# Side-chain swaps in a minibinder against a biotin ligase

The site on biotin--[acetyl-CoA-carboxylase] ligase from Phycisphaerae posed a mixed chemical problem. A strand offered backbone groups for hydrogen bonding, while the helix beside it carried both hydrophobic and acidic side chains, and a 63-residue minibinder had to accommodate them together.

Target sequence: MPVIETVPLHCWADRLEALCATLPPLHRVRVMAEIDTTQDLARDSGIGTLVTTDRQRAGRGQRGNRWADTGESGLAFSICLPATNQPERSLVLARALAESLGTLLPDRIEVKPPNDLLVDGRKLAGVLIEQSVGAAVIGIGINVGPVEWDEELEGRAISLAEAGVQCDRLEVLELVLPAVVHAWTGE

Starting binder sequence: MSKEVEEILELVKKADKYEIIKISEDTLKVYFEKNGKKGYGPLKKSGNWSIYLDDEDLLKELK

A model of the two together, with the target as the first chain:
């Protein structure tokens, strides 16, 4: 197995800001060591903001569920984008996310509507979309690195590392972000 | 340098430690530390500030 170069969190803002500048309307990045939820800060910061963290204290999933905190092994981020009137955009986004991750795991990622990505029937990633007048806050959680699942999640969740893909979390974010933004905005 | 950038730099200088480095014609790299908590990131000529923070309340603590 090749050695994976890990980019420390305090270095993410530079690279993500440069990427966001190529992906209108994104233009601002907030990287937190720890936060309650990336969704709330992205909403409060407004359209054009990307928020990511190593640790969510109160991460949210769809339908009131919680997103499990996997620490530095997981990738969680939110982006605030203009709202859409097109209900199909959530599925288009989930498919685009699966296609971008599919460059790492060809032919293995299944989209479980509305917002889950599965590998071998186990959850790899989830999408949470919260819309209001004018704005949408899109939260994405992806299981990236090695993780010891608690008993509740054992057999129900999988990471990229467990699926045989060794990759850095920042590189995964940089891979998927263009696909997500383009899918939501229609670009 | 815009008024927004000057205001941000005045805030950063209230930290216990700080370092401001020009990395291009339109970008400064800003580091600061208050009570052991760190902030770090690029500040654009426009006033746009992408930043890593140890604690989400760190900017309020500077004020």
């Amino acid at each position: 197995m090749p050695v994976i170069e890990t980019v420390p969190l305090h270095c993410w803002a530079d690279r993500l800001e440069a990427l966001c500048a190529t992906l209108p309307p994104l233009h601002r990045v907030r990287v937190m060591a720890e936060i309650d939820t990336t969704q709330d800060l992205a909403r409060d910061s407004g359209i054009g903001t990307l928020v990511t963290t190593d640790r969510q204290r109160a991460g949210r999933g769809q339908r009131g569920n919680r997103w499990a905190d996997t620490g530095e092994s997981g990738l969680a981020f939110s982006i605030c984008l203009p709202a859409t009137n097109q209900p199909e955009r959530s599925l288009v986004l989930a498919r685009a996310l699966a296609e971008s991750l599919g460059t790492l795991l060809p032919d293995r990622i299944e989209v479980k509507p509305p917002n889950d990505l599965l590998v071998d029937g186990r959850k790899l990633a989830g999408v949470l979309i919260e819309q209001s007048v004018g704005a949408a806050v899109i939260g994405i959680g992806i299981n990236v690195g090695p993780v010891e699942w608690d008993e509740e999640l054992e057999g129900r969740a999988i990471s990229l590392a467990e699926a045989g893909v060794q990759c850095d979390r920042l590189e995964v974010l940089e891979l998927v972000l263009p696909a997500v933004v383009h899918a939501w905005t229609g670009e | 340098m815009s008024k927004e950038v000057e205001e941000i730099l005045e805030l950063v200088k209230k930290a216990d430690k700080y370092e401001i480095i020009k990395i291009s014609e339109d970008t400064l790299k800003v580091y600061f530390e208050k009570n052991g908590k760190k902030g770090y990131g690029p500040l654009k000529k426009s006033g746009n500030w992408s930043i890593y923070l140890d604690d989400e309340d760190l900017l309020k603590e500077l004020k």

All structures were computed, and changes in binding were judged from those predictions rather than measured at the bench.

In the starting model, the binder's fourth strand paired with the target strand around Val29 and Val31, and its second and third strands faced the target helix. At each step, a script made one or more swaps in the template, meaning the best design so far.

## 1. Serine 50 to alanine and tyrosine 52 to methionine

Both swaps fell on the binder's fourth strand. Ser50 lay against target Glu17 and Val29 and hydrogen-bonded to the Val29 backbone, while Tyr52 touched target Leu9, His10, Val31 and Ala33.

Predicted affinity decreased sharply, and the starting design remained the template. The variant could not be placed reliably on the target. Losing a broad aromatic surface was a plausible cause, but this step alone could not separate the swaps.

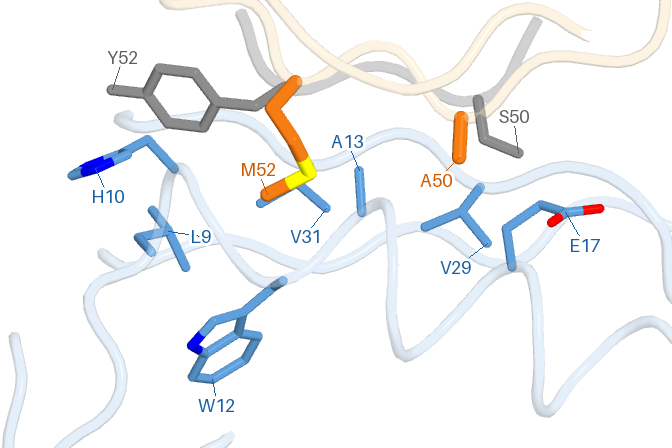
Serine 50 to alanine and tyrosine 52 to methionine, overlaid on the template's pose, with old side chains gray, new ones orange and target residues, including Leu9, His10, Glu17 and Val29, blue. In every panel, a dashed line is a polar contact in that particular model; the description keeps to bonds found in a majority of the models.

## 2. Leucine 53 to arginine and glutamate 56 to alanine

Leu53, on the binder's fourth strand, made backbone hydrogen bonds with target Val31 and Ala33 and rested on Met32. Binder Glu56, in a loop, only grazed target Met32, Ile35 and Arg57.

The pair caused a large decrease in predicted affinity and was discarded. No dependable binding geometry emerged. Both swaps made the binder more positive near target Arg57, which may have been unfavorable, as may placing a charge against Met32.

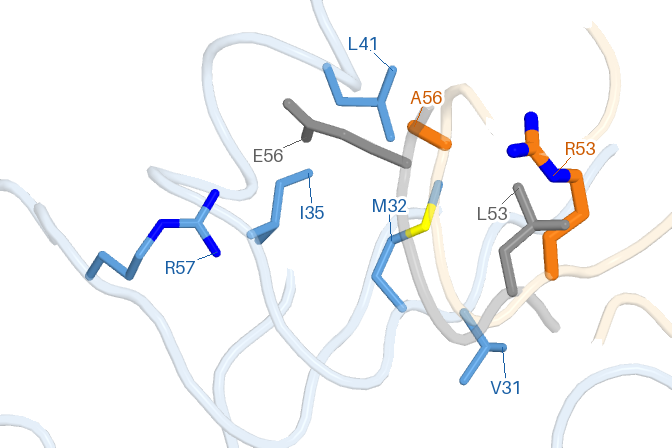
Leucine 53 to arginine and glutamate 56 to alanine, overlaid on the template's pose near target Met32, Ile35 and Arg57.

## 3. Tyrosine 52 to isoleucine

Isoleucine replaced the binder ring that lay against target Leu9, His10, Val31 and Ala33.

Predicted affinity fell steeply, so Tyr52 stayed. The modelled complex was too uncertain to interpret. Hydrophobicity alone appeared insufficient here, perhaps because a short, branched side chain could not span the target's helix and strand as tyrosine did.

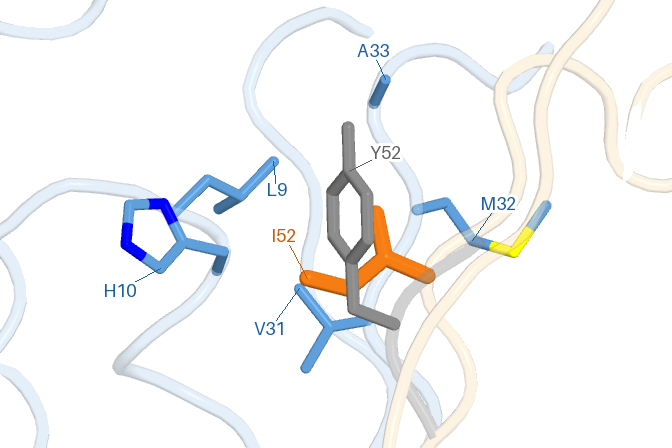
Tyrosine 52 to isoleucine beside target Leu9, His10, Val31 and Ala33.

## 4. Lysine 44 to tyrosine

Lys44, on the binder's third strand, formed a salt bridge with Glu17 of the target helix.

With tyrosine there, predicted affinity decreased greatly, and the template was unchanged. No trustworthy pose was found. A neutral ring cannot supply the charge for a salt bridge, which suggested that Glu17 needed a positive partner.

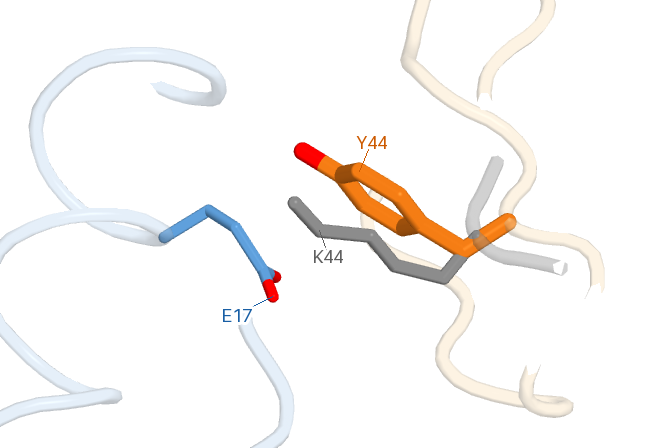
Lysine 44 to tyrosine beside target Glu17.

## 5. Lysine 44 to methionine and leucine 53 to proline

These swaps involved binder Lys44, the partner of target Glu17, and binder Leu53, which touched target Met32 and paired with the backbone of Val31 and Ala33.

A large decrease in predicted affinity followed, and neither swap was kept. The binder's position was left unresolved. Either change could have been responsible: methionine has no charge, and proline lacks the backbone amide hydrogen used in strand pairing.

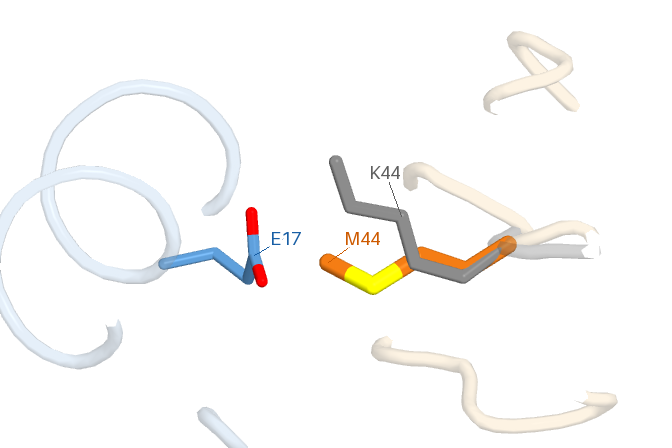
Lysine 44 to methionine, overlaid on the template's pose beside target Glu17.

## 6. Serine 50 to alanine

This swap removed the hydroxyl from binder Ser50, which touched target Glu17 and Val29 and hydrogen-bonded to the Val29 backbone.

Predicted affinity increased, and the variant became the template. Ala50 nestled against target Ala13, Glu17 and Val29, a partly nonpolar spot that probably suited a methyl group better than a hydroxyl. Elsewhere, binder Glu4 gained packing and a salt bridge with target Arg28, and binder Lys44 gained packing with Glu17. Binder Asn48 and Trp49 lost hydrogen bonds to target His27 and Arg30, respectively, and binder Ile51 lost contact with Arg30. The result also pointed to methionine as the harmful swap in step 1.

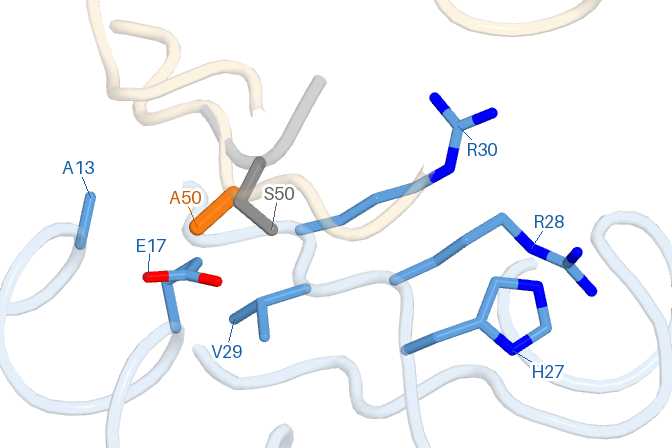
Serine 50 to alanine among target Ala13, Glu17 and Val29.

## 7. Asparagine 48 to tryptophan

In the new template, Asn48 on the binder's fourth strand touched target Ala21 and His27.

Tryptophan decreased predicted affinity substantially and was not retained. The prediction gave no credible arrangement of the chains. The bulky indole may have been too large for the space between the target's helix and loop.

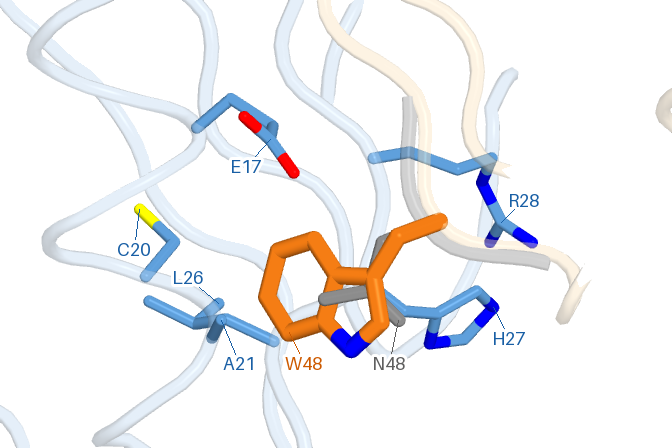
Asparagine 48 to tryptophan near target Glu17, Ala21 and His27.

## 8. Tyrosine 52 to glutamine and leucine 59 to methionine

Binder Tyr52 contacted target Leu9, His10 and Val31. Leu59, on the binder's second helix, only brushed target Arg30.

Predicted affinity dropped far below that of the template, which was kept. New contacts could not be assigned reliably. Tyr52 had much more interface to lose, making its replacement the likelier cause, although the pair did not establish this.

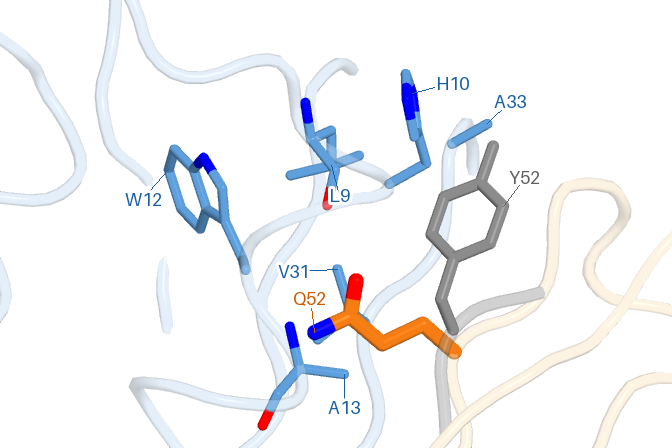
Tyrosine 52 to glutamine, overlaid on the template's pose near target Leu9, His10 and Val31.

## 9. Proline 42 to lysine and glutamate 56 to glutamine

Pro42, on the binder's third strand, rested on target Ala13, Asp14 and Glu17. Binder Glu56 now touched target Ile35, formed a salt bridge with Arg57 and hydrogen-bonded to the backbone of Asp36, close to that residue's negative charge.

Together the swaps decreased predicted affinity markedly, and both were dropped. Lys42 formed a salt bridge with Asp14 but lost proline's packing. Gln56 touched Ile35 and Asp36 and hydrogen-bonded to the target backbone at Glu34 and Asp36, but lacked the Arg57 salt bridge. The new polar contacts apparently did not offset the losses, though neither swap could be singled out.

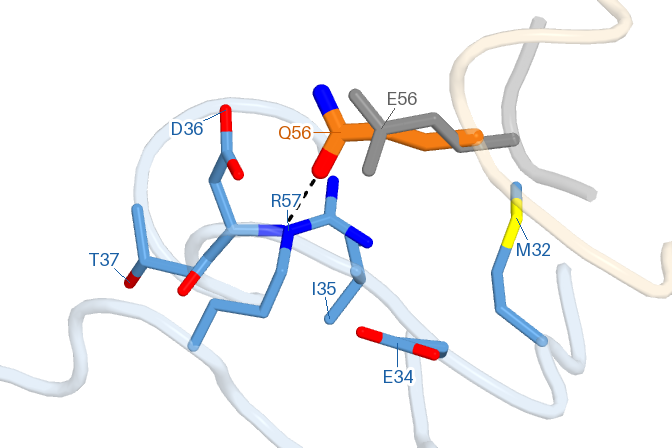
Glutamate 56 to glutamine near target Glu34, Ile35, Asp36 and Arg57.

## 10. Lysine 29 to arginine

Lys29, on the binder's second strand, made a salt bridge with target Asp14.

Predicted affinity was essentially unchanged, and the template kept lysine. Arginine made the same salt bridge, suggesting that either positive group served here.

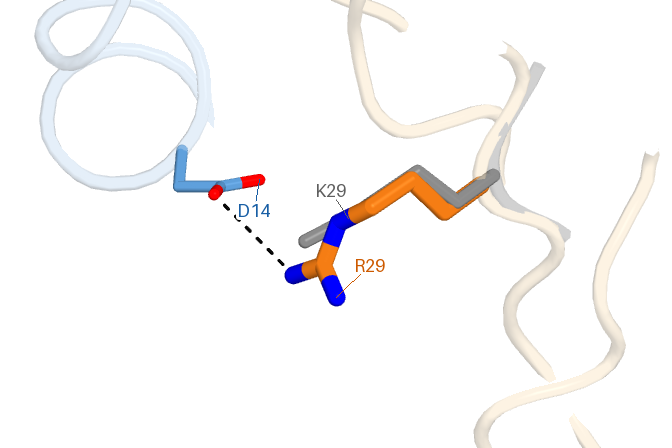
Lysine 29 to arginine beside target Asp14.

## 11. Tyrosine 52 to asparagine

A small amide replaced the binder ring that touched target Leu9, His10 and Val31.

The decrease in predicted affinity was large, and the swap was rejected. No well-defined complex was predicted. Asparagine was probably too short and polar to cover this largely nonpolar patch.

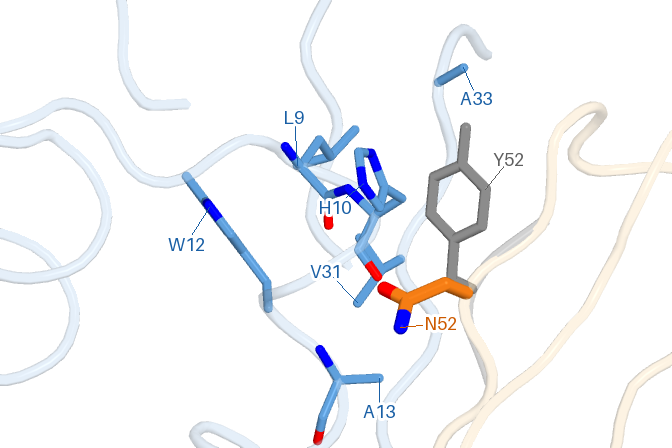
Tyrosine 52 to asparagine, overlaid on the template's pose near target Leu9, His10 and Val31.

## 12. Lysine 44 to arginine

Binder Lys44 both lay against target Glu17 and formed a salt bridge with it.

Arginine increased predicted affinity and joined Ala50 in the template. It kept both interactions, while binder Glu4 lost its packing against target Arg28. The contacts alone did not explain the gain, but the broad guanidinium group may have met the carboxylate with better geometry. A preference for positive charge also fitted the neutral replacements in steps 4 and 5.

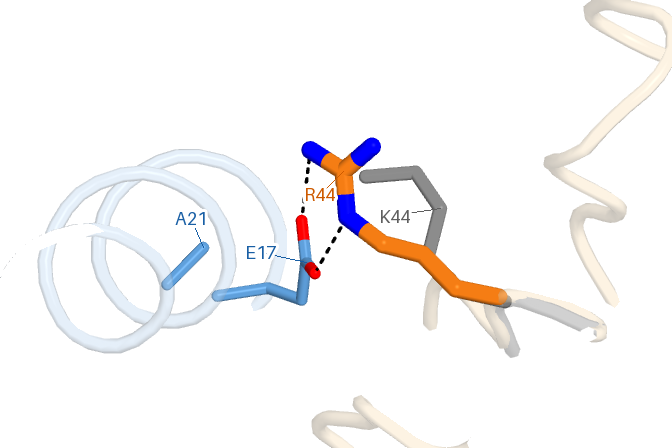
Lysine 44 to arginine near target Glu17 and Ala21.

## 13. Tyrosine 52 to glutamine

Binder Tyr52, which in this template touched target Leu9, His10, Val31 and Ala33, was swapped for glutamine with no accompanying change.

Predicted affinity decreased steeply, leaving the template as it was. The binder had no convincing placement. Glutamine was thus damaging without the Leu59 swap of step 8, presumably because a flexible amide could not reproduce tyrosine's fit.

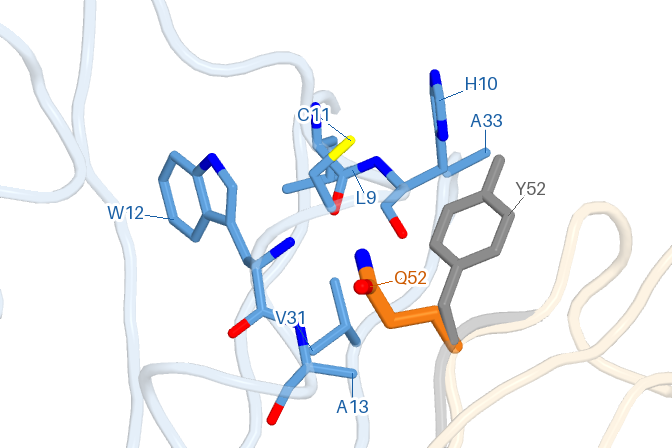
Tyrosine 52 to glutamine, overlaid on the template's pose near target Leu9, His10, Val31 and Ala33.

## 14. Proline 42 to valine and isoleucine 51 to leucine

Binder Pro42 contacted target Ala13, Asp14 and Glu17. Ile51, on the binder's fourth strand, paired through its backbone with target Val29 and Val31.

An increase in predicted affinity carried both swaps into the template. Val42 touched only Asp14, Leu51 kept the backbone pairing, and binder Tyr40 lost contact with target His10, so added contacts did not account for the gain. Valine generally suits a strand better than proline and may have steadied the sheet, but neither swap was tested alone.

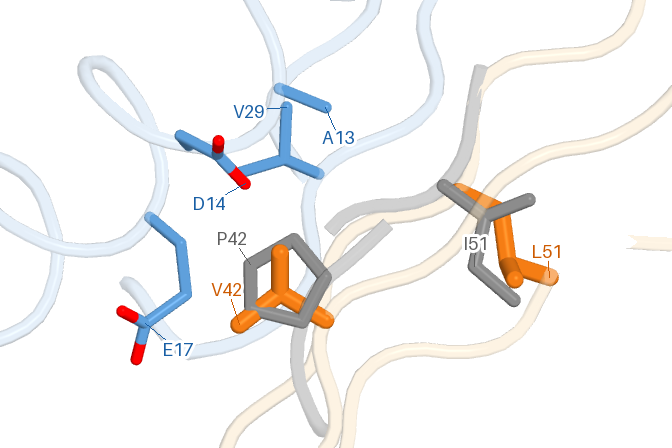
Proline 42 to valine and isoleucine 51 to leucine near target Ala13, Asp14, Glu17 and Val29.

## 15. Tyrosine 52 to phenylalanine

This swap removed only the hydroxyl from binder Tyr52, which lay against target Leu9, His10 and Val31.

Predicted affinity decreased greatly, and tyrosine was retained. Phe52 kept those contacts and also reached target Ala33, so the packing did not explain the loss. The hydroxyl seemed to matter, although no hydrogen bond from it to the target was identified.

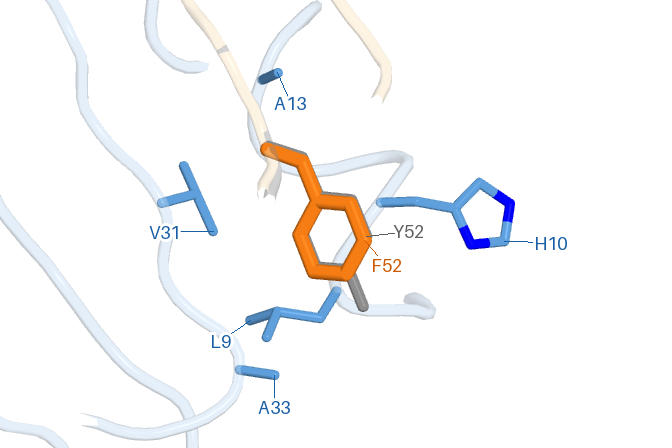
Tyrosine 52 to phenylalanine among target Leu9, His10, Val31 and Ala33.

## 16. Tyrosine 52 to arginine and leucine 59 to phenylalanine

Binder Tyr52 rested on target Leu9, His10 and Val31, while binder Leu59 had only marginal contact with target Arg30.

The variant showed a large decrease in predicted affinity and was set aside. Arg52 touched only Val31, Phe59 remained at the fringe of Arg30, and binder Val42 lost contact with target Asp14. Reduced packing at position 52 was the likelier cause, though the swaps were not separated.

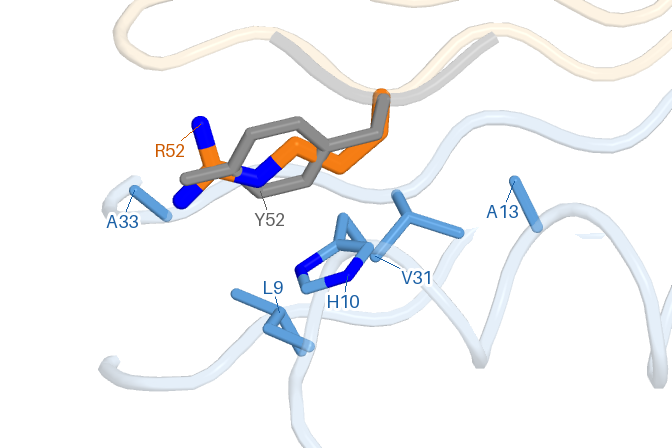
Tyrosine 52 to arginine near target Leu9, His10 and Val31.

## The best design and what the target favored

The template from step 14 was the best design, carrying Val42, Arg44, Ala50 and Leu51. Its predicted affinity was far above that of the starting design, and its interface was modelled with confidence.

Final binder sequence: MSKEVEEILELVKKADKYEIIKISEDTLKVYFEKNGKKGYGVLRKSGNWALYLDDEDLLKELK

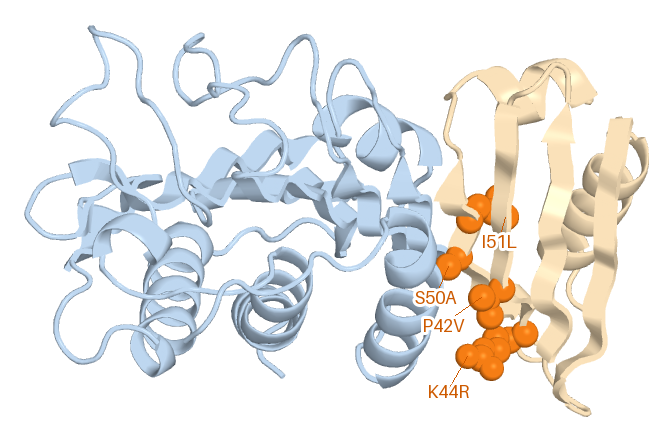
The whole final complex, with the target pale blue, the binder pale orange and side chains that differ from the start as orange spheres.

The predictions favored a binder that extended the target's sheet, with the backbones of binder Trp49, Leu51 and Leu53 pairing along target His27, Val29, Val31 and Ala33. Between those binder residues, position 50 did better with a small nonpolar side chain, and position 52 favored tyrosine over every replacement tried, even phenylalanine.

Against the target helix, the predictions favored positive charges: arginine at binder position 44 for Glu17, and lysine or arginine at position 29 for Asp14. Binder Tyr40 also hydrogen-bonded to Asp14, and Val42, favored jointly with Leu51, lay against it. At the edges, binder Glu4 and Glu56 formed salt bridges with target Arg28 and Arg57, respectively.

The clearest changes to avoid in the binder, by these predictions, were replacing Tyr52, removing the charge at position 44 and placing a bulky tryptophan at position 48. Arginine or proline at 53, lysine at 42 and neutral residues at 56 were also suspect, though each appeared only in paired swaps.